Side-chain swaps in a nanobody against an HTH protein

The target is an HTH cro/C1-type domain-containing protein from Thermoplasmata: MTFKTPCEKIVWNLLPAIRRELAISLINKQKLSQKEVAEKLGISEAAVSRYINGKRGGLGILKNEKVKNQIDKSAKKIINGNEEIVIKETCQVCKLLQTNEILIDIA

The starting binder is a nanobody, numbered sequentially along its chain: QVQLQESGGGLVQAGGSLRLSCAASGSTDSIDVSGWYRQAPGKEREFVAGIIGKFFTLYADSVKGRFTISRDNAKNTVYLQMNSLKPEDTAVYYCAVKLDDDGYGFGPGPEYFDYWGQGTQVTVSS

Backbone model:
């Protein structure tokens, strides 16, 4: 129940961008439907639609190849995972963004 | 529009428990983040707990291990189970929601939330 990762304090700012990129990877590379993505990520189908059909891309986190590769790797693990896997994989992306000198443009 | 109604506050002795409820009505399909804030006399409103989507819960350090946030999507209701209450938990408790993300960040500050309830008083006697 509790979000218990090293990135807990900063997840507020990063979670929307991470969710967006995971959703895109799950649909485009793993071929899940929007309904399946919603179930896997624990969000509504409306939220999935808004993430993937938004006005702009996310916060530019895929500009970095390490982040891009981690997103795709995490999406693969989420397919066969439960909510614990989703939390763990989200934290892996968050940690990569924070601890490997990868900057996130937040306007 | 979303309207929020808190309930479950009251007077309780230190060490006791209370369960707050926040019922949401209106355009609730768009809600992504639900949170609880509190404001003690003479202090600024502070974040207590939040639930993001179905899975992600966050807590202020001062309440970790004692408070639990949960959601019942069928009732559009968010709960805050408060155990091992202390006099410093005395405050007006507010629920708040943020509608769907569009890829922008959000934070624990009150400026990130779109709709607020009227508040419910919790008083913990020593």
């Amino acid at each position: 129940m509790t979000f218990k990762t090293p990135c807990e304090k900063i997840v507020w700012n990063l979670l929307p961008a991470i969710r967006r990129e995971l959703a895109i990877s799950l649909i485009n590379k793993q071929k899940l439907s929007q309904k399946e993505v919603a179930e896997k990520l624990g969000i509504s189908e409306a939220a999935v639609s808004r993430y993937i059909n938004g006005k702009r891309g996310g916060l530019g986190i895929l500009k970095n190849e390490k982040v891009k590769n981690q997103i795709d790797k995490s999406a693969k693990k989420i397919i066969n995972g439960n909510e614990e896997i989703v939390i763990k994989e989200t934290c892996q992306v968050c940690k990569l963004l924070q601890t490997n000198e990868i900057l996130i443009d937040i306007a | 529009q979303v309207q929020l109604q808190e309930s479950g506050g009251g007077l309780v002795q230190a060490g006791g428990s209370l369960r707050l409820s926040c019922a949401a009505s209106g355009s609730t399909d768009s809600i992504d983040v639900s949170g609880w804030y509190r404001q003690a006399p003479g202090k600024e409103r502070e974040f207590v707990a939040g639930i993001i989507g179905k899975f992600f819960t966050l807590y202020a350090d001062s309440v970790k291990g004692r408070f639990t946030i949960s959601r019942d999507n069928a009732k559009n209701t968010v709960y805050l189970q408060m155990n091992s209450l202390k006099p410093e938990d005395t405050a007006v408790y507010y629920c708040a929601v943020k509608l769907d993300d569009d890829g922008y960040g959000f934070g624990p500050g009150p400026e990130y939330f779109d709709y607020w309830g009227q508040g419910t008083q919790v008083t913990v006697s020593s």

Binding has not been measured, so every structure and outcome here is a computed prediction.

Round 1 swaps the binder's Ile52 to Ala in CDR2, and Gly105 to Tyr and Phe106 to Tyr in CDR3. This binder is predicted to hold the target more tightly than the start. Tyr105 reaches the target's Leu14 and Ile106, where glycine had no side chain to offer. Tyr106 still lies against the target's Trp12, Leu15 and Pro16, and adds hydrogen bonds to its Asn13 and Arg19. Ala52 lets go of target Leu15, and the binder shifts, shedding some packing around Trp12. The CDR3 gains plausibly outweigh those losses, and all three swaps enter the working design.

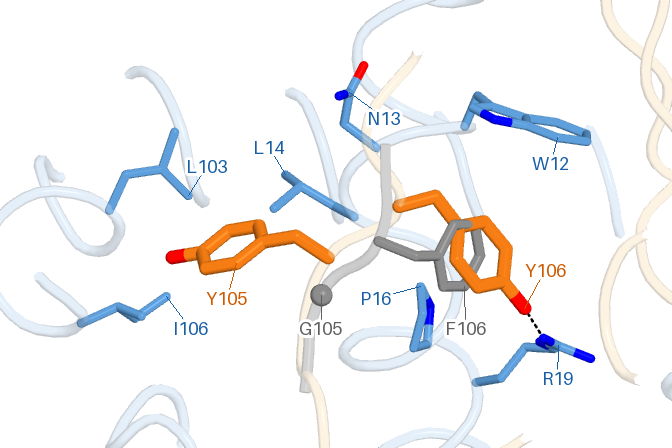
Phe106 to Tyr and Gly105 to Tyr near target Trp12, Leu14 and Arg19, with old side chains gray, new ones orange and target residues blue. Dashes in these pictures mark polar contacts in a single prediction; only those that persist from model to model count as bonds in the text.

Round 2 swaps Tyr106 to Arg. According to the prediction, this variant binds worse than the working design, so it is dropped. Its position on the target is too uncertain to read contacts from, but a positive charge may be unwelcome beside the target's Arg19.

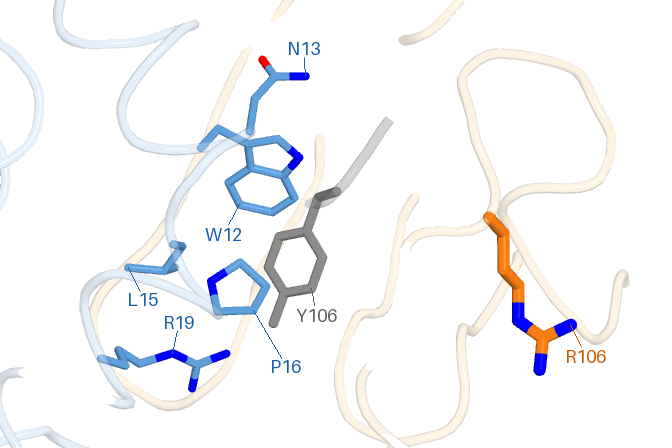
Tyr106 to Arg, overlaid on the earlier pose, with target Trp12, Pro16 and Arg19.

Round 3 changes Ser34 to Thr in CDR1, Phe55 to Ile in CDR2 and Tyr104 to Asp in CDR3. With the working design as the baseline, the set lowers predicted affinity and is discarded. Asp104 forms a salt bridge with target Arg20 but gives up tyrosine's packing on target Ala17, while Ile55 no longer reaches target Val86. Position 34 makes no lasting contact either way. Lost packing may be the cost, though no single swap can be blamed.

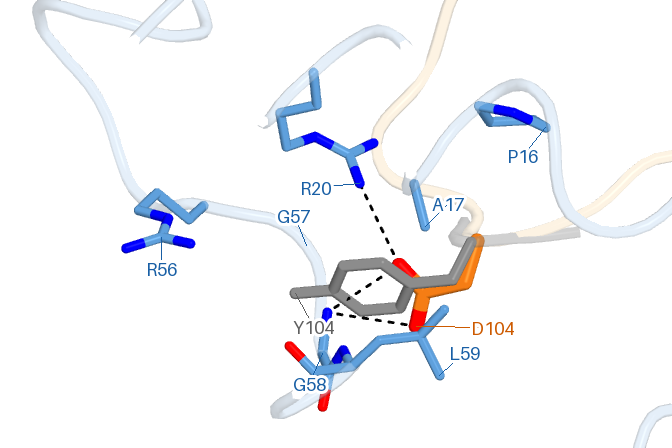
Tyr104 to Asp among target Ala17, Arg20, Gly58 and Leu59.

Round 4 tries Asp102 to Gln and Tyr106 to Trp, both in CDR3. The modelled binding is looser, and neither is kept. Trp106 retains a backbone hydrogen bond to target Asn13 and rests on target Pro16, but loses the target's Trp12, Leu15 and Arg19, suggesting that the larger ring fits poorly. Gln102 only grazes the target, as the aspartate did, and the binder's Tyr104 comes off target Arg20.

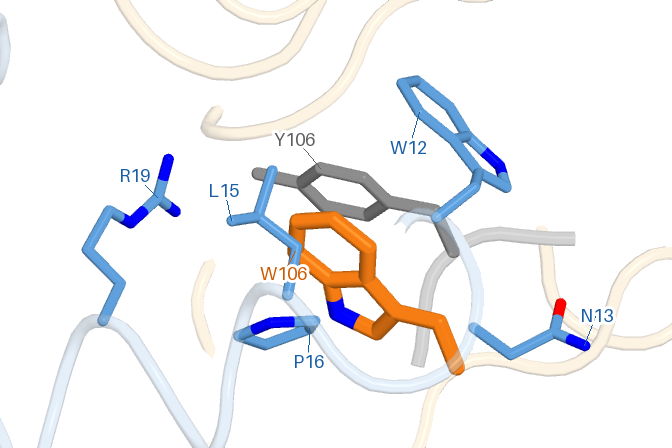
Tyr106 to Trp beside target Trp12, Asn13, Pro16 and Arg19.

Round 5 makes three CDR3 swaps: Asp101 to Leu, Tyr105 to Val and Tyr106 to Leu. The prediction has this variant binding worse, so the working design stands. Leu101 finds a new contact on target Pro16, but Val105 trades the target's Leu14 and Ile106 for its Ile104, and Leu106 keeps only the backbone bond to target Asn13. These smaller side chains seem unable to cover what the rings did.

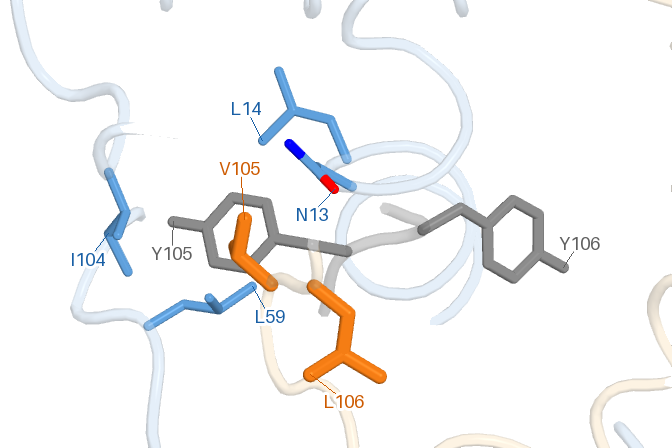
Tyr106 to Leu and Tyr105 to Val near target Asn13, Leu14 and Ile104, with the old binder overlaid on the new pose.

Round 6 pairs Tyr104 to Asp with Tyr105 to Phe. Against the working design, the pair raises predicted affinity and is carried forward. Where Tyr104 simply leaned on the surface, Asp104 forms salt bridges with the target's Arg20 and Arg56 while still touching its Ala17 and Leu59. Phe105 adds target Leu59 to Leu14 and Ile106, a greasy cluster that should suit a ring with no hydroxyl. Asp104 also appears in round 3's losing set, so the accompanying swaps evidently matter.

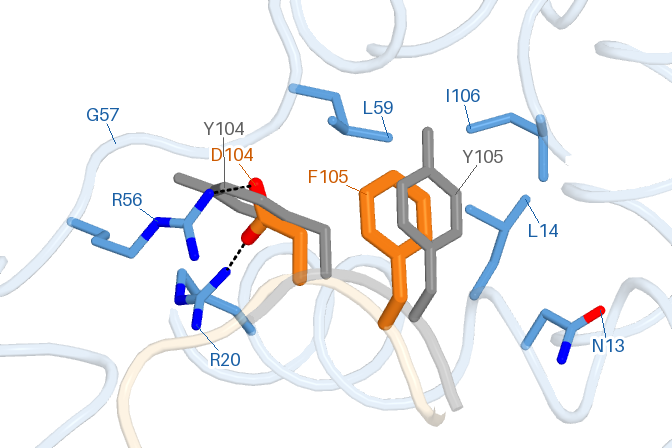
Tyr104 to Asp and Tyr105 to Phe with target Leu14, Arg20, Arg56 and Leu59.

Round 7 swaps Lys54 to Arg and Phe55 to Leu in CDR2, and Asp100 to Val in CDR3. This binder is expected to bind more tightly, and becomes the working design. Arg54 keeps lysine's hold on target Gly42, adding a salt bridge to target Glu83 and a hydrogen bond to the backbone of target Glu39. Val100 exchanges a salt bridge with target Arg50 for broader packing across the target's Ala47, Arg50 and Tyr51. Leu55 touches less than phenylalanine did, so it may just be a passenger.

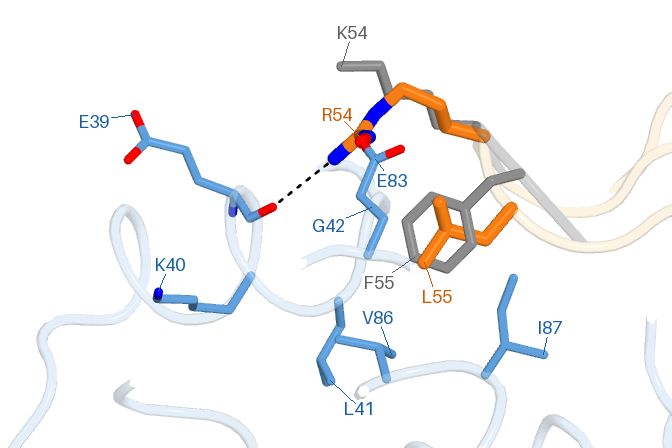
Phe55 to Leu and Lys54 to Arg near target Glu39, Gly42, Glu83 and Val86.

Round 8 changes Leu58 to Asn in CDR2. According to the prediction, the variant binds far worse, and leucine stays. Leu58 lies against the target's Glu8, Lys9 and Trp12, whereas the asparagine variant cannot be placed reliably. A polar amide is probably a poor partner for the tryptophan ring and the carbon stems of its charged neighbors.

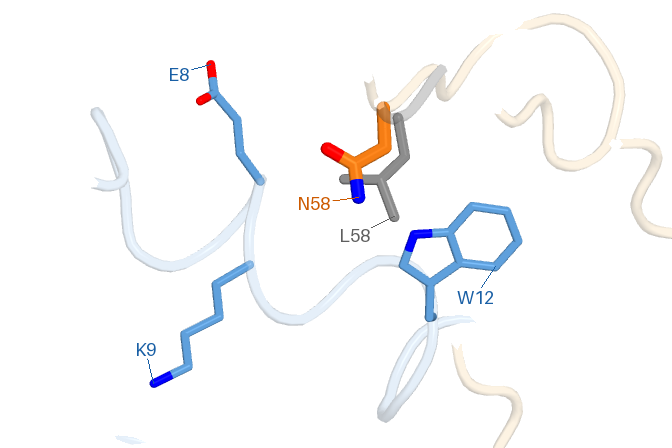
Leu58 to Asn beside target Glu8, Lys9 and Trp12.

Round 9 swaps Tyr112 to Asn in CDR3. Relative to the working design, this raises computed affinity and is kept. Neither residue makes a consistent contact with the target, so the contacts do not explain the gain.

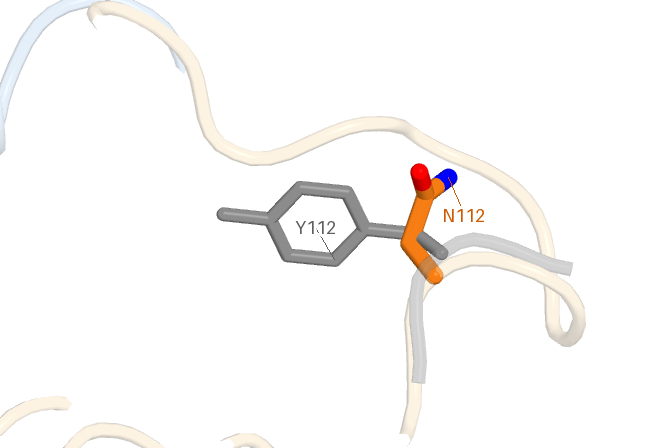
Tyr112 to Asn, with no target residue near enough to draw.

Round 10 combines Ile51 to Met in CDR2 with Asp102 to Asn and Phe105 to Leu. Predicted binding is much looser, and the set is dropped. Asn102 loses the salt bridge to target Arg50 and the backbone bond to target Arg20, settling by the target's Gly54 and Arg56, while the binder's Asp104 leaves target Ala17. Leu105 touches the same residues as phenylalanine, and position 51 still only brushes target Trp12. The lost charge is a reasonable suspect, but it is not tested alone.

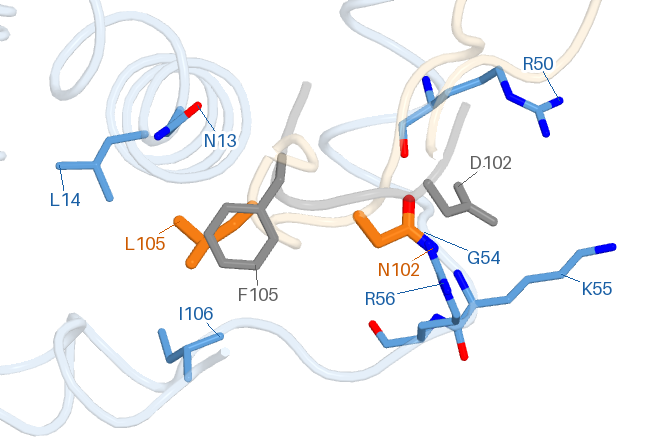
Phe105 to Leu and Asp102 to Asn with target Leu14, Arg50, Arg56 and Ile106.

Round 11 tries Ala52 to Asp, Val100 to Glu and Tyr106 to Pro. The prediction puts this variant far below the working design, which stays as it is. No dependable pose emerges. Possible causes include charges at two packing sites, by the target's Trp12 and Ala47, and proline's lack of both an aromatic ring and a backbone NH.

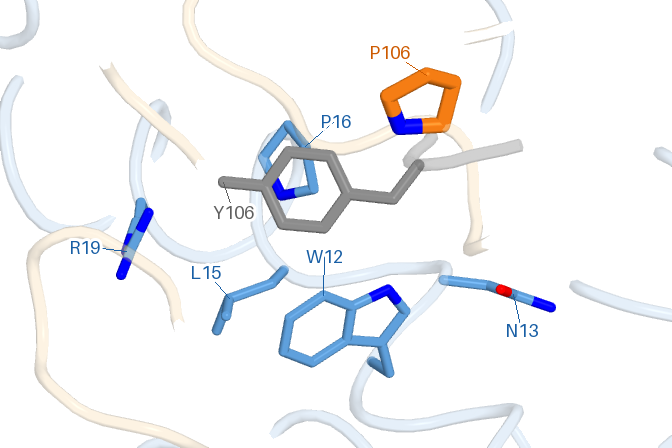
Tyr106 to Pro, overlaid on the earlier pose, with target Trp12, Asn13 and Arg19.

Round 12 swaps Val100 to Glu, Asp104 to Tyr and Tyr106 to Phe. Compared with the working design, they sharply lower predicted affinity and are rejected. Glu100 gains a salt bridge to target Arg50 but leaves target Tyr51. Tyr104 loses the bridge to target Arg20 and touches only target Ala17, while Phe106 merely skims target Asn13. Neighboring binder residues lose contacts too, as though this stretch of CDR3 were peeling away.

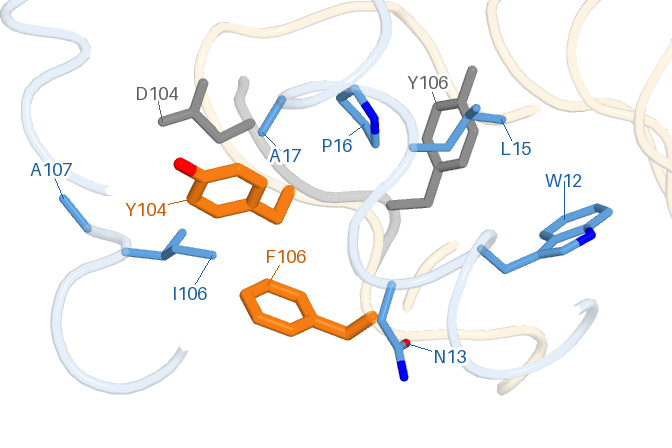
Asp104 to Tyr and Tyr106 to Phe near target Trp12, Asn13 and Ala17.

Round 13 changes Phe105 to Gly. The binder is modelled as holding on far more loosely, so phenylalanine remains. Packing on the target's Leu14, Leu59 and Ile106 disappears. The binder's Asp102 and Gly103 also lose their bonds to target Arg20, and Asp102 its bridge to target Arg50. The ring probably steadies the surrounding loop, which flexible glycine would do poorly.

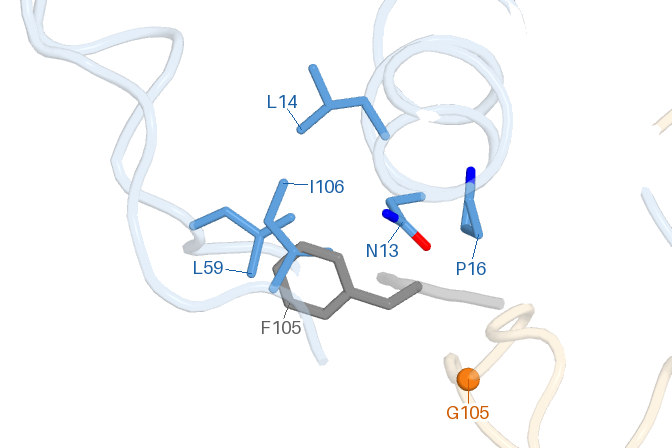
Phe105 to Gly beside target Leu14, Leu59 and Ile106.

Round 14 brings Gly53 to Phe and Phe56 to Tyr in CDR2, along with Tyr106 to Phe. According to the prediction, this variant binds far worse, and it is set aside. Phe53 presses on the target's Gly42, Ile43 and Ser44, and Tyr56 gains a hydrogen bond to target Thr90 while leaving target Ile87. Yet the binder's Asp29, Ala52 and Arg54 lose hydrogen bonds, and Phe106 has no hydroxyl for target Arg19. Bulk at position 53 may be prying its neighbors off the surface.

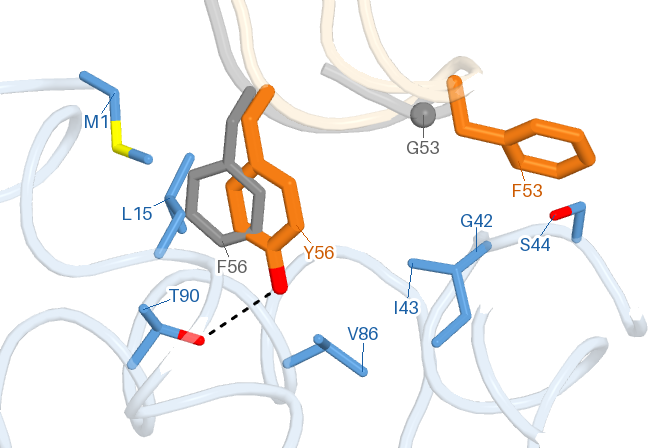
Phe56 to Tyr and Gly53 to Phe with target Leu15, Gly42, Ser44 and Thr90.

Round 15 makes three CDR2 swaps: Gly50 to Pro, Gly53 to Arg and Arg54 to Leu. With the working design as the baseline, they greatly reduce expected affinity, and none is kept. The variant's placement is uncertain. Leucine cannot reproduce Arg54's salt bridge to target Glu83, and replacing both glycines may crowd or strain the loop.

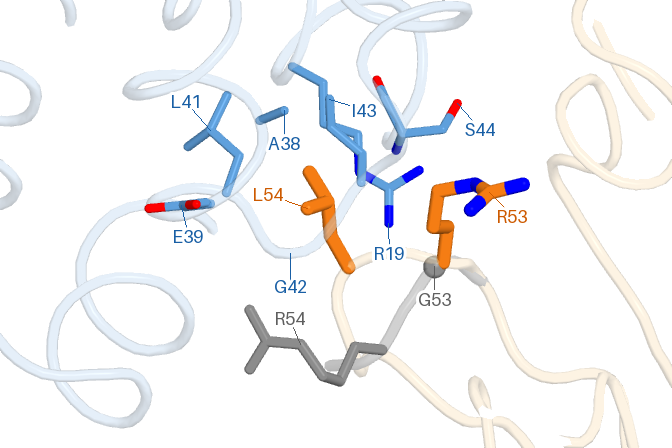
Arg54 to Leu and Gly53 to Arg, overlaid on the earlier pose, near target Arg19, Glu39 and Gly42.

Round 16 swaps Tyr106 to Asn. Predicted binding is far looser, so tyrosine stays. Asn106 has only a glancing contact with target Asn13, losing tyrosine's packing and hydrogen bonds. The binder shifts, bringing its Phe105 onto the target's Trp12 and Pro16 and breaking backbone bonds to the target's Ala17 and Arg20. A polar group without the ring's reach and bulk appears insufficient.

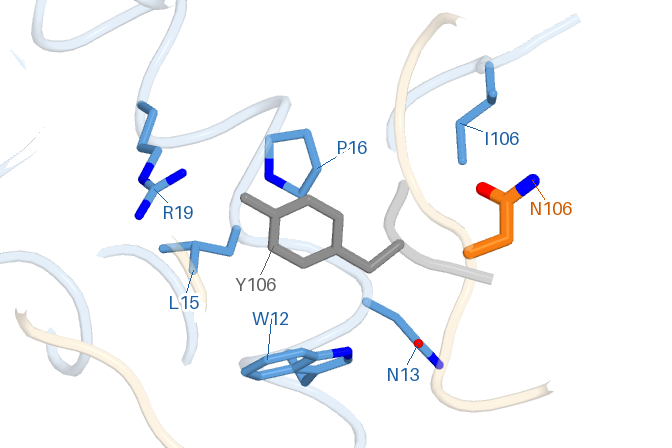
Tyr106 to Asn among target Trp12, Asn13, Pro16 and Arg19.

The best design overall is the one from round 9, predicted to bind far better than the start and with a confidently modelled interface. It carries Ile52 to Ala, Lys54 to Arg, Phe55 to Leu, Asp100 to Val, Tyr104 to Asp, Gly105 to Phe, Phe106 to Tyr and Tyr112 to Asn.

Its sequence is: QVQLQESGGGLVQAGGSLRLSCAASGSTDSIDVSGWYRQAPGKEREFVAGIAGRLFTLYADSVKGRFTISRDNAKNTVYLQMNSLKPEDTAVYYCAVKLVDDGDFYGPGPENFDYWGQGTQVTVSS

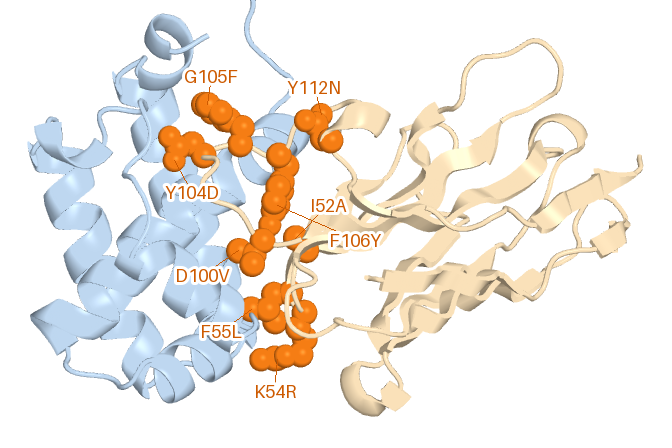
The final complex, with the target pale blue, the binder pale orange and side chains that differ from the start as orange spheres.

For this target, the predictions favor tyrosine at binder position 106, packing on the target's Trp12, Leu15 and Pro16 and bonding to its Arg19. They also favor a large hydrophobic side chain such as phenylalanine at 105, and leucine at 58 against target Trp12. Single swaps support all three positions, as well as the unexplained preference for Asn112.

Evidence from grouped swaps is less direct. It favors aspartates at binder positions 102 and 104 facing the target's Arg50 and Arg20, arginine at 54 facing target Glu83, and nonpolar side chains at 52, 55, 56 and 100. The predictions argue against replacing Tyr106, stripping the side chain from 105 or putting a small polar residue at 58 and, more tentatively, against bulk at 53, glutamate at 100 or proline in the contacting loops.